Variants of a nanobody designed against a Pseudoalteromonas cyclophilin-like domain-containing protein

Target sequence: MHISLTIGETALTGTLLDTPAARDFYAQLPLQVSLSDFAQAEKIADLPKELSLSEAAAGCAGEPGDIAYYAPWGNLAIFYRHTAYAIGLVKLGALTGDLSALLAADGDTMCIRAQ

Starting nanobody (VHH) sequence: QLQLVESGGGLVQPGGSLRLSCEASGSGFSLFILAWYRQAPGKQRELVAWISAKGRTNYADSVKGRFTISRDNAKNTVYLQMNSLRPEDTAIYYCAADLKIEEGEVIHWGKGTPVTVSS

In silico complex, binder last:
């Protein structure tokens, strides 16, 4: 599954895994979300609906480029640095291309669309 | 710091029930995600269940319908009610508390409580 992410004039693309959580996320598109920075490692945005945790691993570490869901808070997380293992962090997919445009955006509106 | 002490483990026959408790000392218990993990001899530690600060729960497929995680913030305690126990549930059960903050991830582990399911 392929997605587009736009922040102002910046366009990014991503590829989602074929998992229950990623399919639930894809089914919610299009979305308009407000980004903020967390811990100088990830951009986060609240999601309007919970994603299924069926077949999900207990948690994972964040890796640069990861598109993930942090189930305990119900937010999308897009990582630009490595982070420690977190209970309830579920990988959804990864960005393709350059992370630098993402790093310039804090508090900006992001539009996410199915491709 | 959060310190975690598990209790309630022991020997039980197949089909029986146990209730595990994990009592925390320290501050901020209500903010933590709480979890039970288990590790059988020769196996990797695996998630059993977690419960978020808001009360959202998640269970391993192998325990769904048999185990229930709950929390009591007034007593700084998380519970695991284990019903319809099977020999495959034999393991050391660990309590964990996880807090995601701006300074990074903070996770605390208990020392474990053994559970043996055998006739």
């Amino acid at each position: 599954m392929h997605i587009s992410l736009t922040i102002g004039e910046t366009a990014l693309t991503g590829t989602l895994l074929d998992t229950p959580a990623a399919r639930d996320f894809y089914a919610q598109l299009p979305l308009q979300v407000s980004l903020s920075d967390f811990a100088q490692a990830e951009k986060i945005a609240d999601l309007p609906k919970e994603l299924s945790l069926s077949e999900a691993a207990a948690g994972c570490a964040g890796e640069p480029g990861d598109i993930a869901y942090y189930a305990p808070w119900g937010n999308l997380a897009i990582f630009y640095r490595h982070t420690a293992y977190a209970i309830g962090l579920v990988k959804l997919g990864a960005l393709t291309g350059d992370l630098s445009a993402l790093l310039a955006a804090d508090g900006d509106t992001m539009c996410i669309r199915a491709q | 710091q959060l310190q975690l002490v598990e209790s309630g483990g022991g020997l039980v026959q197949p089909g029986g029930s146990l209730r595990l408790s994990c009592e925390a000392s320290g501050s901020g218990f209500s903010l933590f995600i709480l979890a039970w993990y288990r590790q059988a001899p020769g196996k990797q530690r695996e998630l059993v269940a977690w419960i978020s600060a808001k009360g959202r729960t998640n269970y391993a497929d192998s325990v769904k319908g048999r185990f229930t995680i709950s929390r009591d913030n007034a007593k700084n305690t998380v519970y695991l009610q284990m019903n319809s126990l099977r020999p495959e549930d034999t393991a050391i059960y660990y309590c964990a508390a996880d807090l995601k903050i701006e300074e990074g991830e903070v996770i605390h582990w208990g020392k474990g409580t053994p559970v043996t399911v055998s006739s």

The site on this cyclophilin-like target consists mostly of loops. These supply nonpolar residues such as Leu53, Pro72, Trp73 and Ile87 and the acidic Glu50, while strands contribute Phe38, Glu42, Tyr69 and Tyr70. Residues are numbered sequentially along each chain, not by an antibody scheme.

All structures and binding outcomes described here are computed, and none has been measured. The designs form a ranked series, each adding one binder mutation to the best design so far and being compared with it. A mutation is carried forward only where stated.

1. The binder is altered by Lys100 to Thr in CDR3. The lysine lies against target Phe38, Tyr70 and Trp73 and forms a salt bridge with Glu42. The predicted grip is greatly loosened. No reliable pose emerges, but threonine is probably too short to span the aromatic rings and reach the acid.

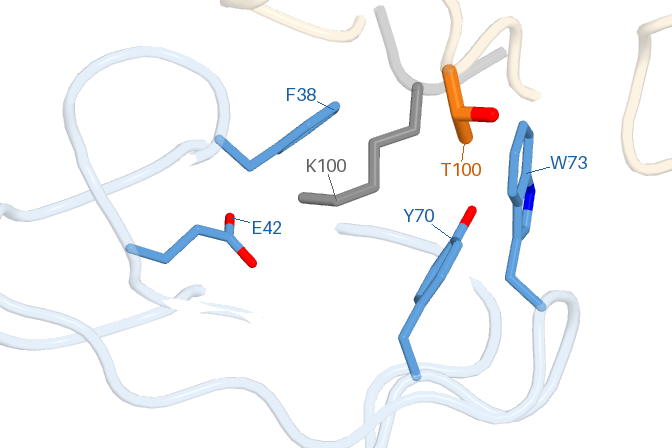
Lys100 to Thr, with the old side chain gray, the new one orange, and target Phe38, Glu42, Tyr70 and Trp73 blue. The close-ups each come from a single predicted structure, whose polar contacts are dashed; only those that persist from model to model count as bonds in the text.

2. Arg56 to His changes a CDR2 residue that rests on target Glu50 and Leu53, pairs with the charge of Glu50, and hydrogen-bonds to Tyr69 and the Leu51 backbone. With this mutation, affinity is expected to fall sharply. The complex cannot be modelled with confidence. Histidine, shorter and mostly uncharged, is unlikely to sustain that polar network.

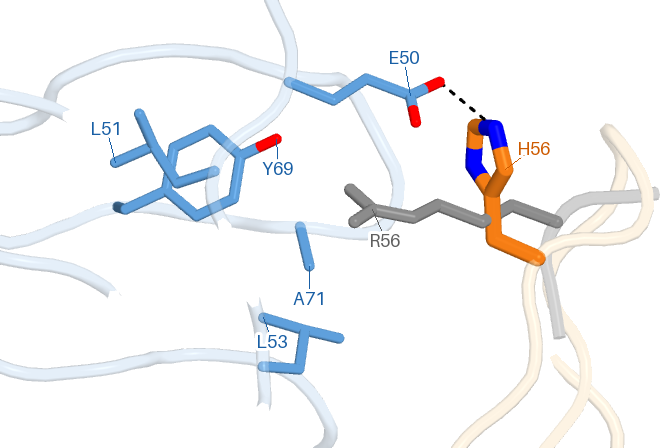
Arg56 to His, with target Glu50, Leu51, Leu53 and Tyr69.

3. The Glu105 to Ser variant replaces a CDR3 residue lying against target Ala86. Its predicted binding is judged far better, and Ser105 is carried forward. The serine only grazes target Ala84, so its contacts do not explain the gain. It may spare the cost of holding an unpaired charge against a nonpolar surface.

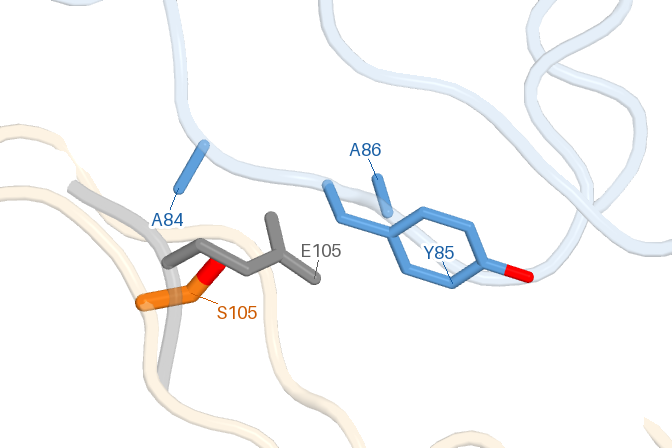
Glu105 to Ser, with target Ala84, Tyr85 and Ala86.

4. The binder, now carrying Ser105, is altered by Trp50 to Phe in CDR2. The tryptophan covers target Leu53, Ala71, Pro72, Ile87 and Gly88. The modelled hold becomes much weaker. No dependable pose is found, and the smaller ring presumably cannot bridge these loops as the indole does.

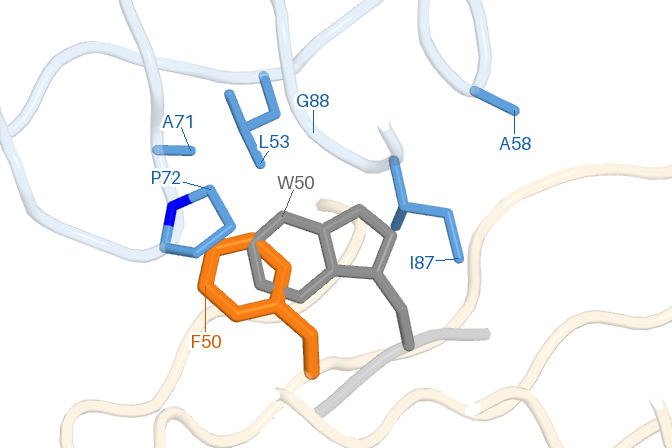
Trp50 to Phe, with target Leu53, Ala71, Pro72 and Ile87.

5. Ser52 to Val changes a CDR2 residue touching target Pro72. Affinity is predicted to decrease. Valine still meets that proline, but binder Trp50 loses its own contact with it, suggesting that the branched side chain disturbs its neighbour's fit.

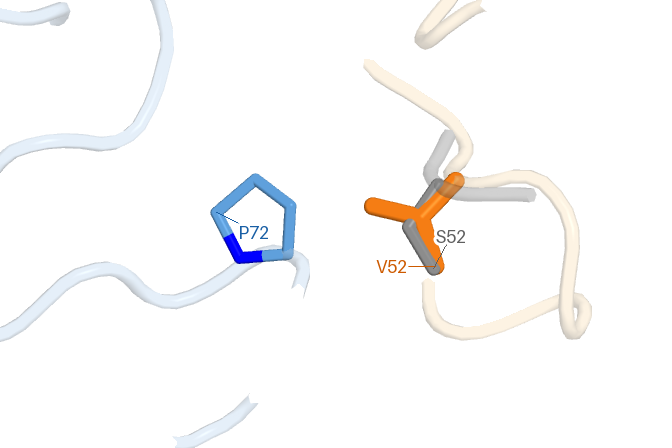
Ser52 to Val, with target Pro72.

6. The Glu102 to Tyr variant replaces a CDR3 residue that leans on target Phe38 and hydrogen-bonds to the Ala39 backbone. Its computed binding is worse than that of the best design so far. Tyrosine touches Ala39 but keeps neither original interaction, and its ring apparently does not repay the loss.

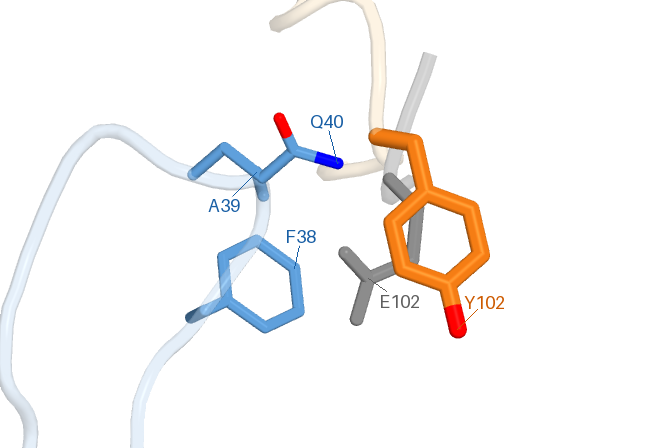
Glu102 to Tyr, with target Phe38, Ala39 and Gln40.

7. The binder is altered by Arg56 to Lys, at the position engaging target Glu50, Leu51, Leu53 and Tyr69. Its predicted grip stays about as it was, and Arg56 is retained. Lysine preserves the Glu50 salt bridge and the Tyr69 hydrogen bond, and trades the Leu51 and Leu53 contacts for packing and a backbone hydrogen bond at target Ala71. Either long, positive side chain seems to serve.

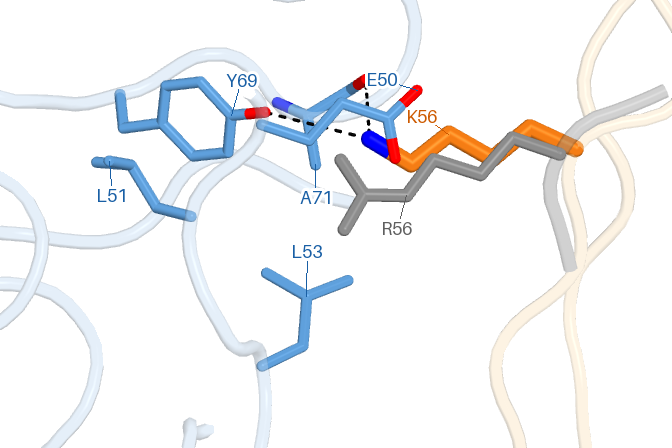
Arg56 to Lys, with target Glu50, Tyr69 and Ala71.

8. Ala35 to Phe enlarges a CDR1 residue that only brushes target Ile87. Affinity is expected to drop steeply. The binder cannot be placed reliably, possibly because a phenyl ring has no room where the methyl group sat.

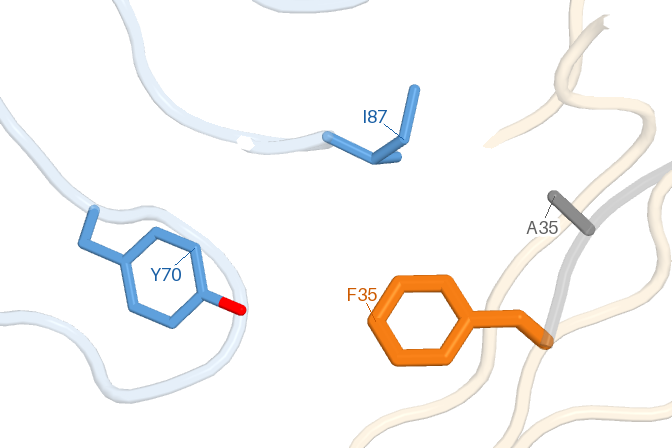
Ala35 to Phe, with target Tyr70 and Ile87.

9. The Lys100 to Tyr variant replaces the lysine that contacts target Phe38, Tyr70, Trp73 and Glu42. Its predicted binding is judged worse. Tyrosine meets all of these, hydrogen-bonds to Glu42 and reaches target Ala86. Binder Ser105 also gains contact with Ala86 and a hydrogen bond to the target's Tyr85 backbone. The added contacts apparently fail to make up for the salt bridge.

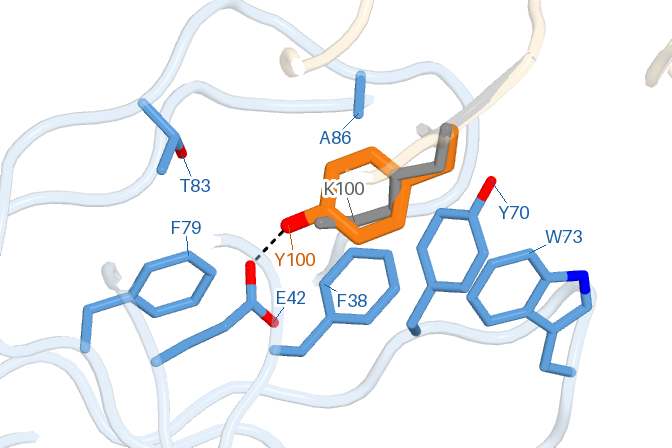
Lys100 to Tyr, with target Phe38, Glu42, Tyr70, Trp73 and Ala86.

10. The binder is altered by Ile107 to Ser in CDR3. In the best design so far, the isoleucine sits against target Tyr85 and Ile87. The computed grip is greatly weakened. Serine makes no lasting contact, and the pose shifts. Binder Leu47 and Ile101 now engage target Ile87, while binder Asp98 loses its packing and hydrogen bond there and binder Asn58 leaves target Leu53. The isoleucine's nonpolar bulk probably helps seat CDR3.

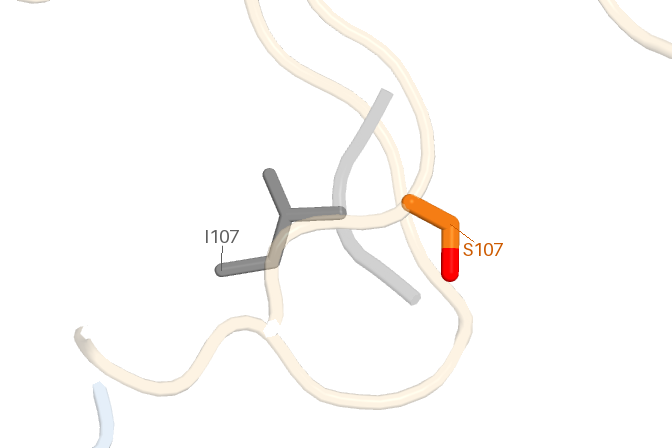
Ile107 to Ser, with the earlier binder superposed on the variant's pose and no target residues drawn.

11. Lys100 to Phe again changes the residue that crosses target Phe38, Tyr70 and Trp73 to pair with Glu42. A large decrease in affinity is predicted. Phenylalanine touches only target Phe38 and Ala86. Binder Glu102 loses its contacts with target Phe38 and Ala39, although binder Ser105 gains a hydrogen bond to the target's Tyr85 backbone. The milder loss with tyrosine, which differs by a hydroxyl, suggests that Glu42 needs a polar partner, preferably a charged one.

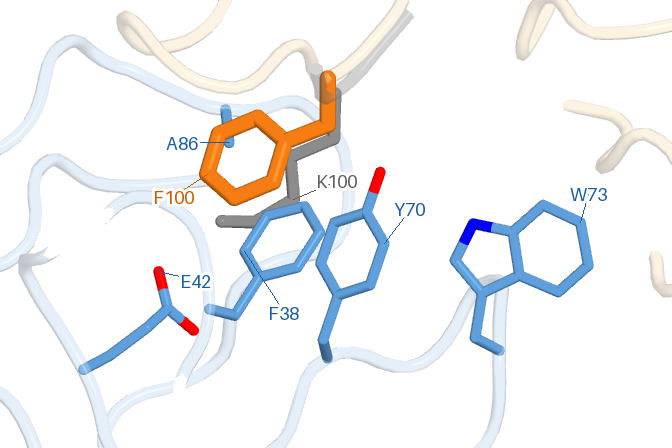
Lys100 to Phe, with target Phe38, Glu42, Tyr70, Trp73 and Ala86.

12. The Arg56 to Ser variant shortens the side chain that meets target Glu50, Leu51, Leu53 and Tyr69. Its modelled binding is far worse. Serine has no stable contact with the target, and binder Glu102 comes away from target Phe38. Polarity without length or charge appears insufficient here.

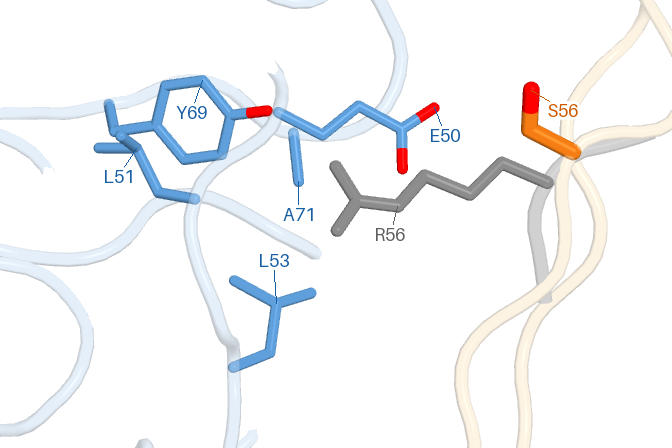
Arg56 to Ser, with target Glu50, Leu51, Leu53 and Tyr69.

13. The binder is altered by Trp50 to Ser, replacing the ring that spans target Leu53, Ala71, Pro72, Ile87 and Gly88. Its predicted hold is much looser. As with phenylalanine, no trustworthy pose results, consistent with this patch requiring a broad nonpolar face.

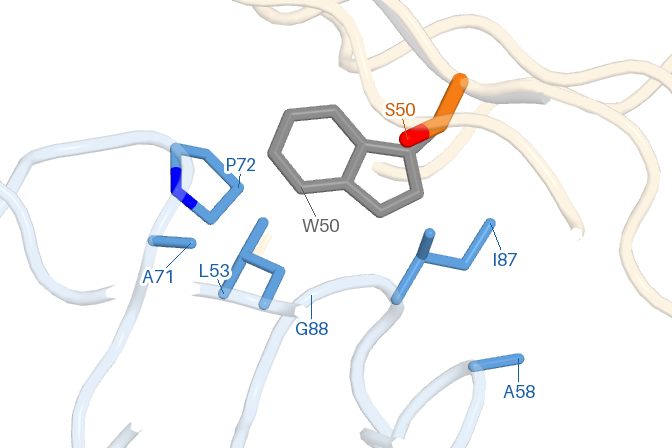
Trp50 to Ser, superposed on the earlier design's pose, with target Leu53, Ala71, Pro72 and Ile87.

14. Asn58 to Tyr changes a CDR2 residue in contact with target Leu53. Affinity is expected to decline. Tyrosine keeps that contact and adds a hydrogen bond to the backbone of target Ala56, so the contacts do not account for the result.

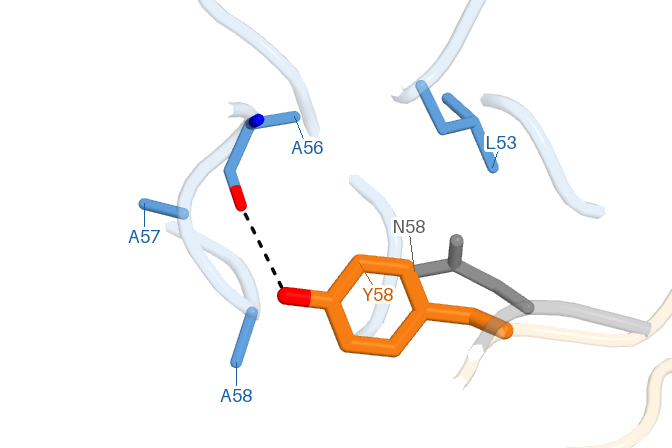
Asn58 to Tyr, with target Leu53, Ala56, Ala57 and Ala58.

15. The Arg56 to Val variant puts a nonpolar residue where arginine engages target Glu50, Leu51, Leu53 and Tyr69. Its computed binding is judged far worse. Valine finds no persistent contact, even with Leu53. Like histidine and serine, it probably lacks the reach and charge to pair with Glu50.

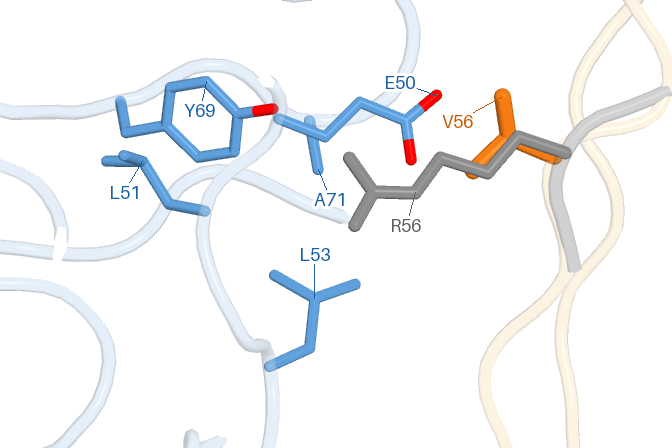
Arg56 to Val, with target Glu50, Leu51, Leu53 and Tyr69.

16. The binder is altered by Ile33 to Val in CDR1, where isoleucine rests on target Pro72. Its predicted grip is tightened, and Val33 is carried forward with Ser105. Valine keeps the Pro72 contact and also meets target Ile87. Being one carbon smaller may let it settle more closely between them.

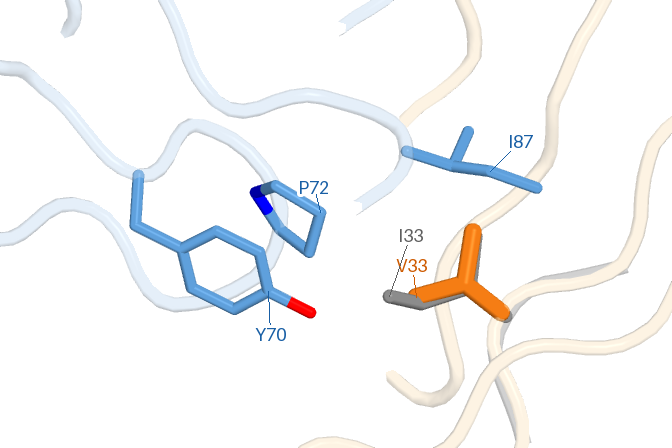
Ile33 to Val, with target Tyr70, Pro72 and Ile87.

17. Ile107 to Asn introduces an amide where the binder lies against target Tyr85 and Ile87. Affinity is predicted to decrease. Asparagine holds no steady contact despite being close to isoleucine in size. Together with the serine variant, this points to a preference for nonpolar packing.

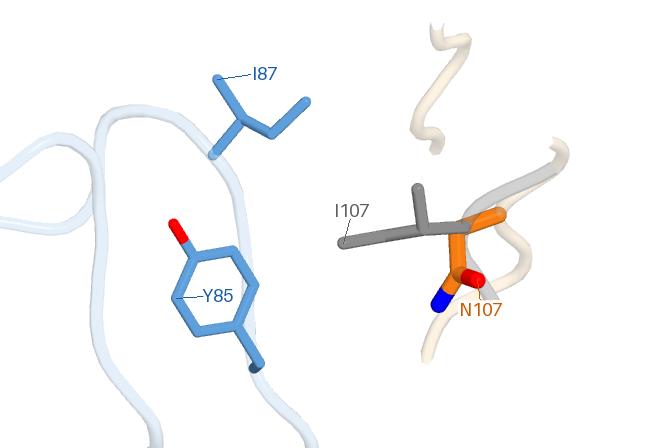
Ile107 to Asn, with target Tyr85 and Ile87.

18. The Ile101 to Ser variant changes a CDR3 residue that only skims target Phe38 and Ala39. Its predicted binding is judged better, and Ser101 joins Val33 and Ser105 in the best design so far. Serine touches the same residues just as lightly, leaving the gain unexplained by contacts. A small polar residue may suit a loop position with little to pack against.

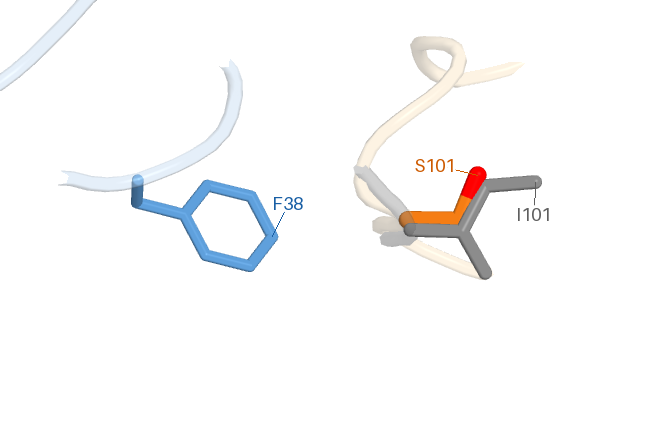
Ile101 to Ser, with target Phe38.

19. The binder is altered by Val33 to Tyr, where valine contacts target Pro72 and Ile87. Its modelled grip is greatly loosened. No reliable pose is obtained, and a space that favors valine over isoleucine is probably too tight for an aromatic ring.

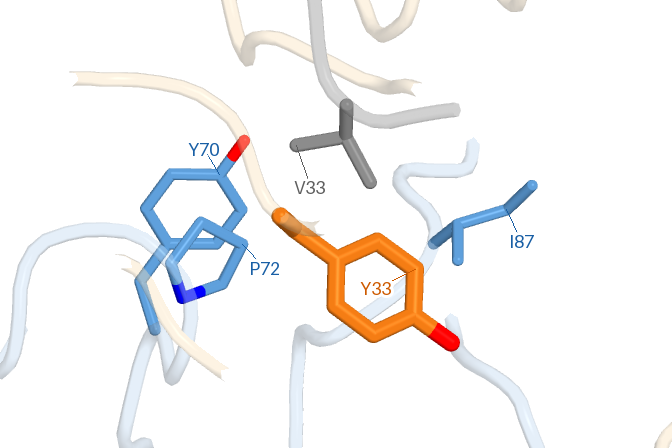
Val33 to Tyr, with target Tyr70, Pro72 and Ile87.

The best design overall is design 18, which combines Ile33 to Val, Ile101 to Ser and Glu105 to Ser. It is predicted to bind far better than the starting nanobody, and its interface is modelled with confidence.

Final sequence: QLQLVESGGGLVQPGGSLRLSCEASGSGFSLFVLAWYRQAPGKQRELVAWISAKGRTNYADSVKGRFTISRDNAKNTVYLQMNSLRPEDTAIYYCAADLKSEEGSVIHWGKGTPVTVSS

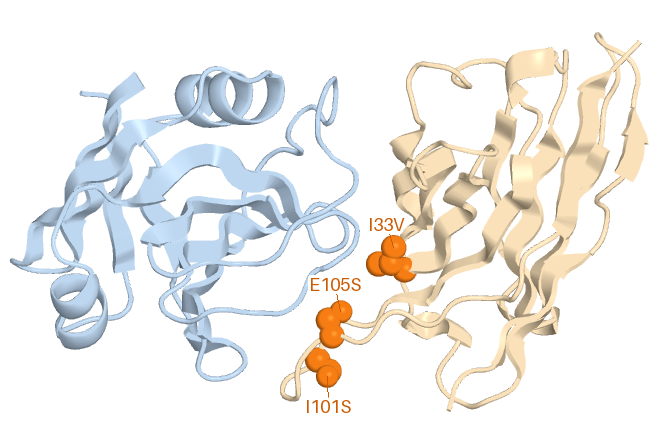
The final complex, with the target pale blue, the binder pale orange and the side chains that differ from the start as orange spheres.

Against this target, the predictions favor close nonpolar packing supported by long, positive side chains. Binder position 50 calls for the full tryptophan ring across target Leu53, Pro72 and Ile87, and position 107 for a nonpolar residue such as isoleucine against target Tyr85 and Ile87. Position 100 does best with lysine, which runs along the target's aromatic rings to Glu42, while position 56 accepts arginine or lysine opposite target Glu50 and Tyr69. Binder Glu102 and Asp98 hydrogen-bond to the target backbone at Ala39 and Ile87, respectively, although Asp98 is never varied.

Around these residues, the predictions favor small side chains in the binder: valine at 33, alanine at 35, and serine at 52, 101 and 105. They disfavor aromatic replacements at 33, 35, 58, 100 and 102, short or neutral residues at 56 and 100, smaller residues at 50, and polar ones at 107.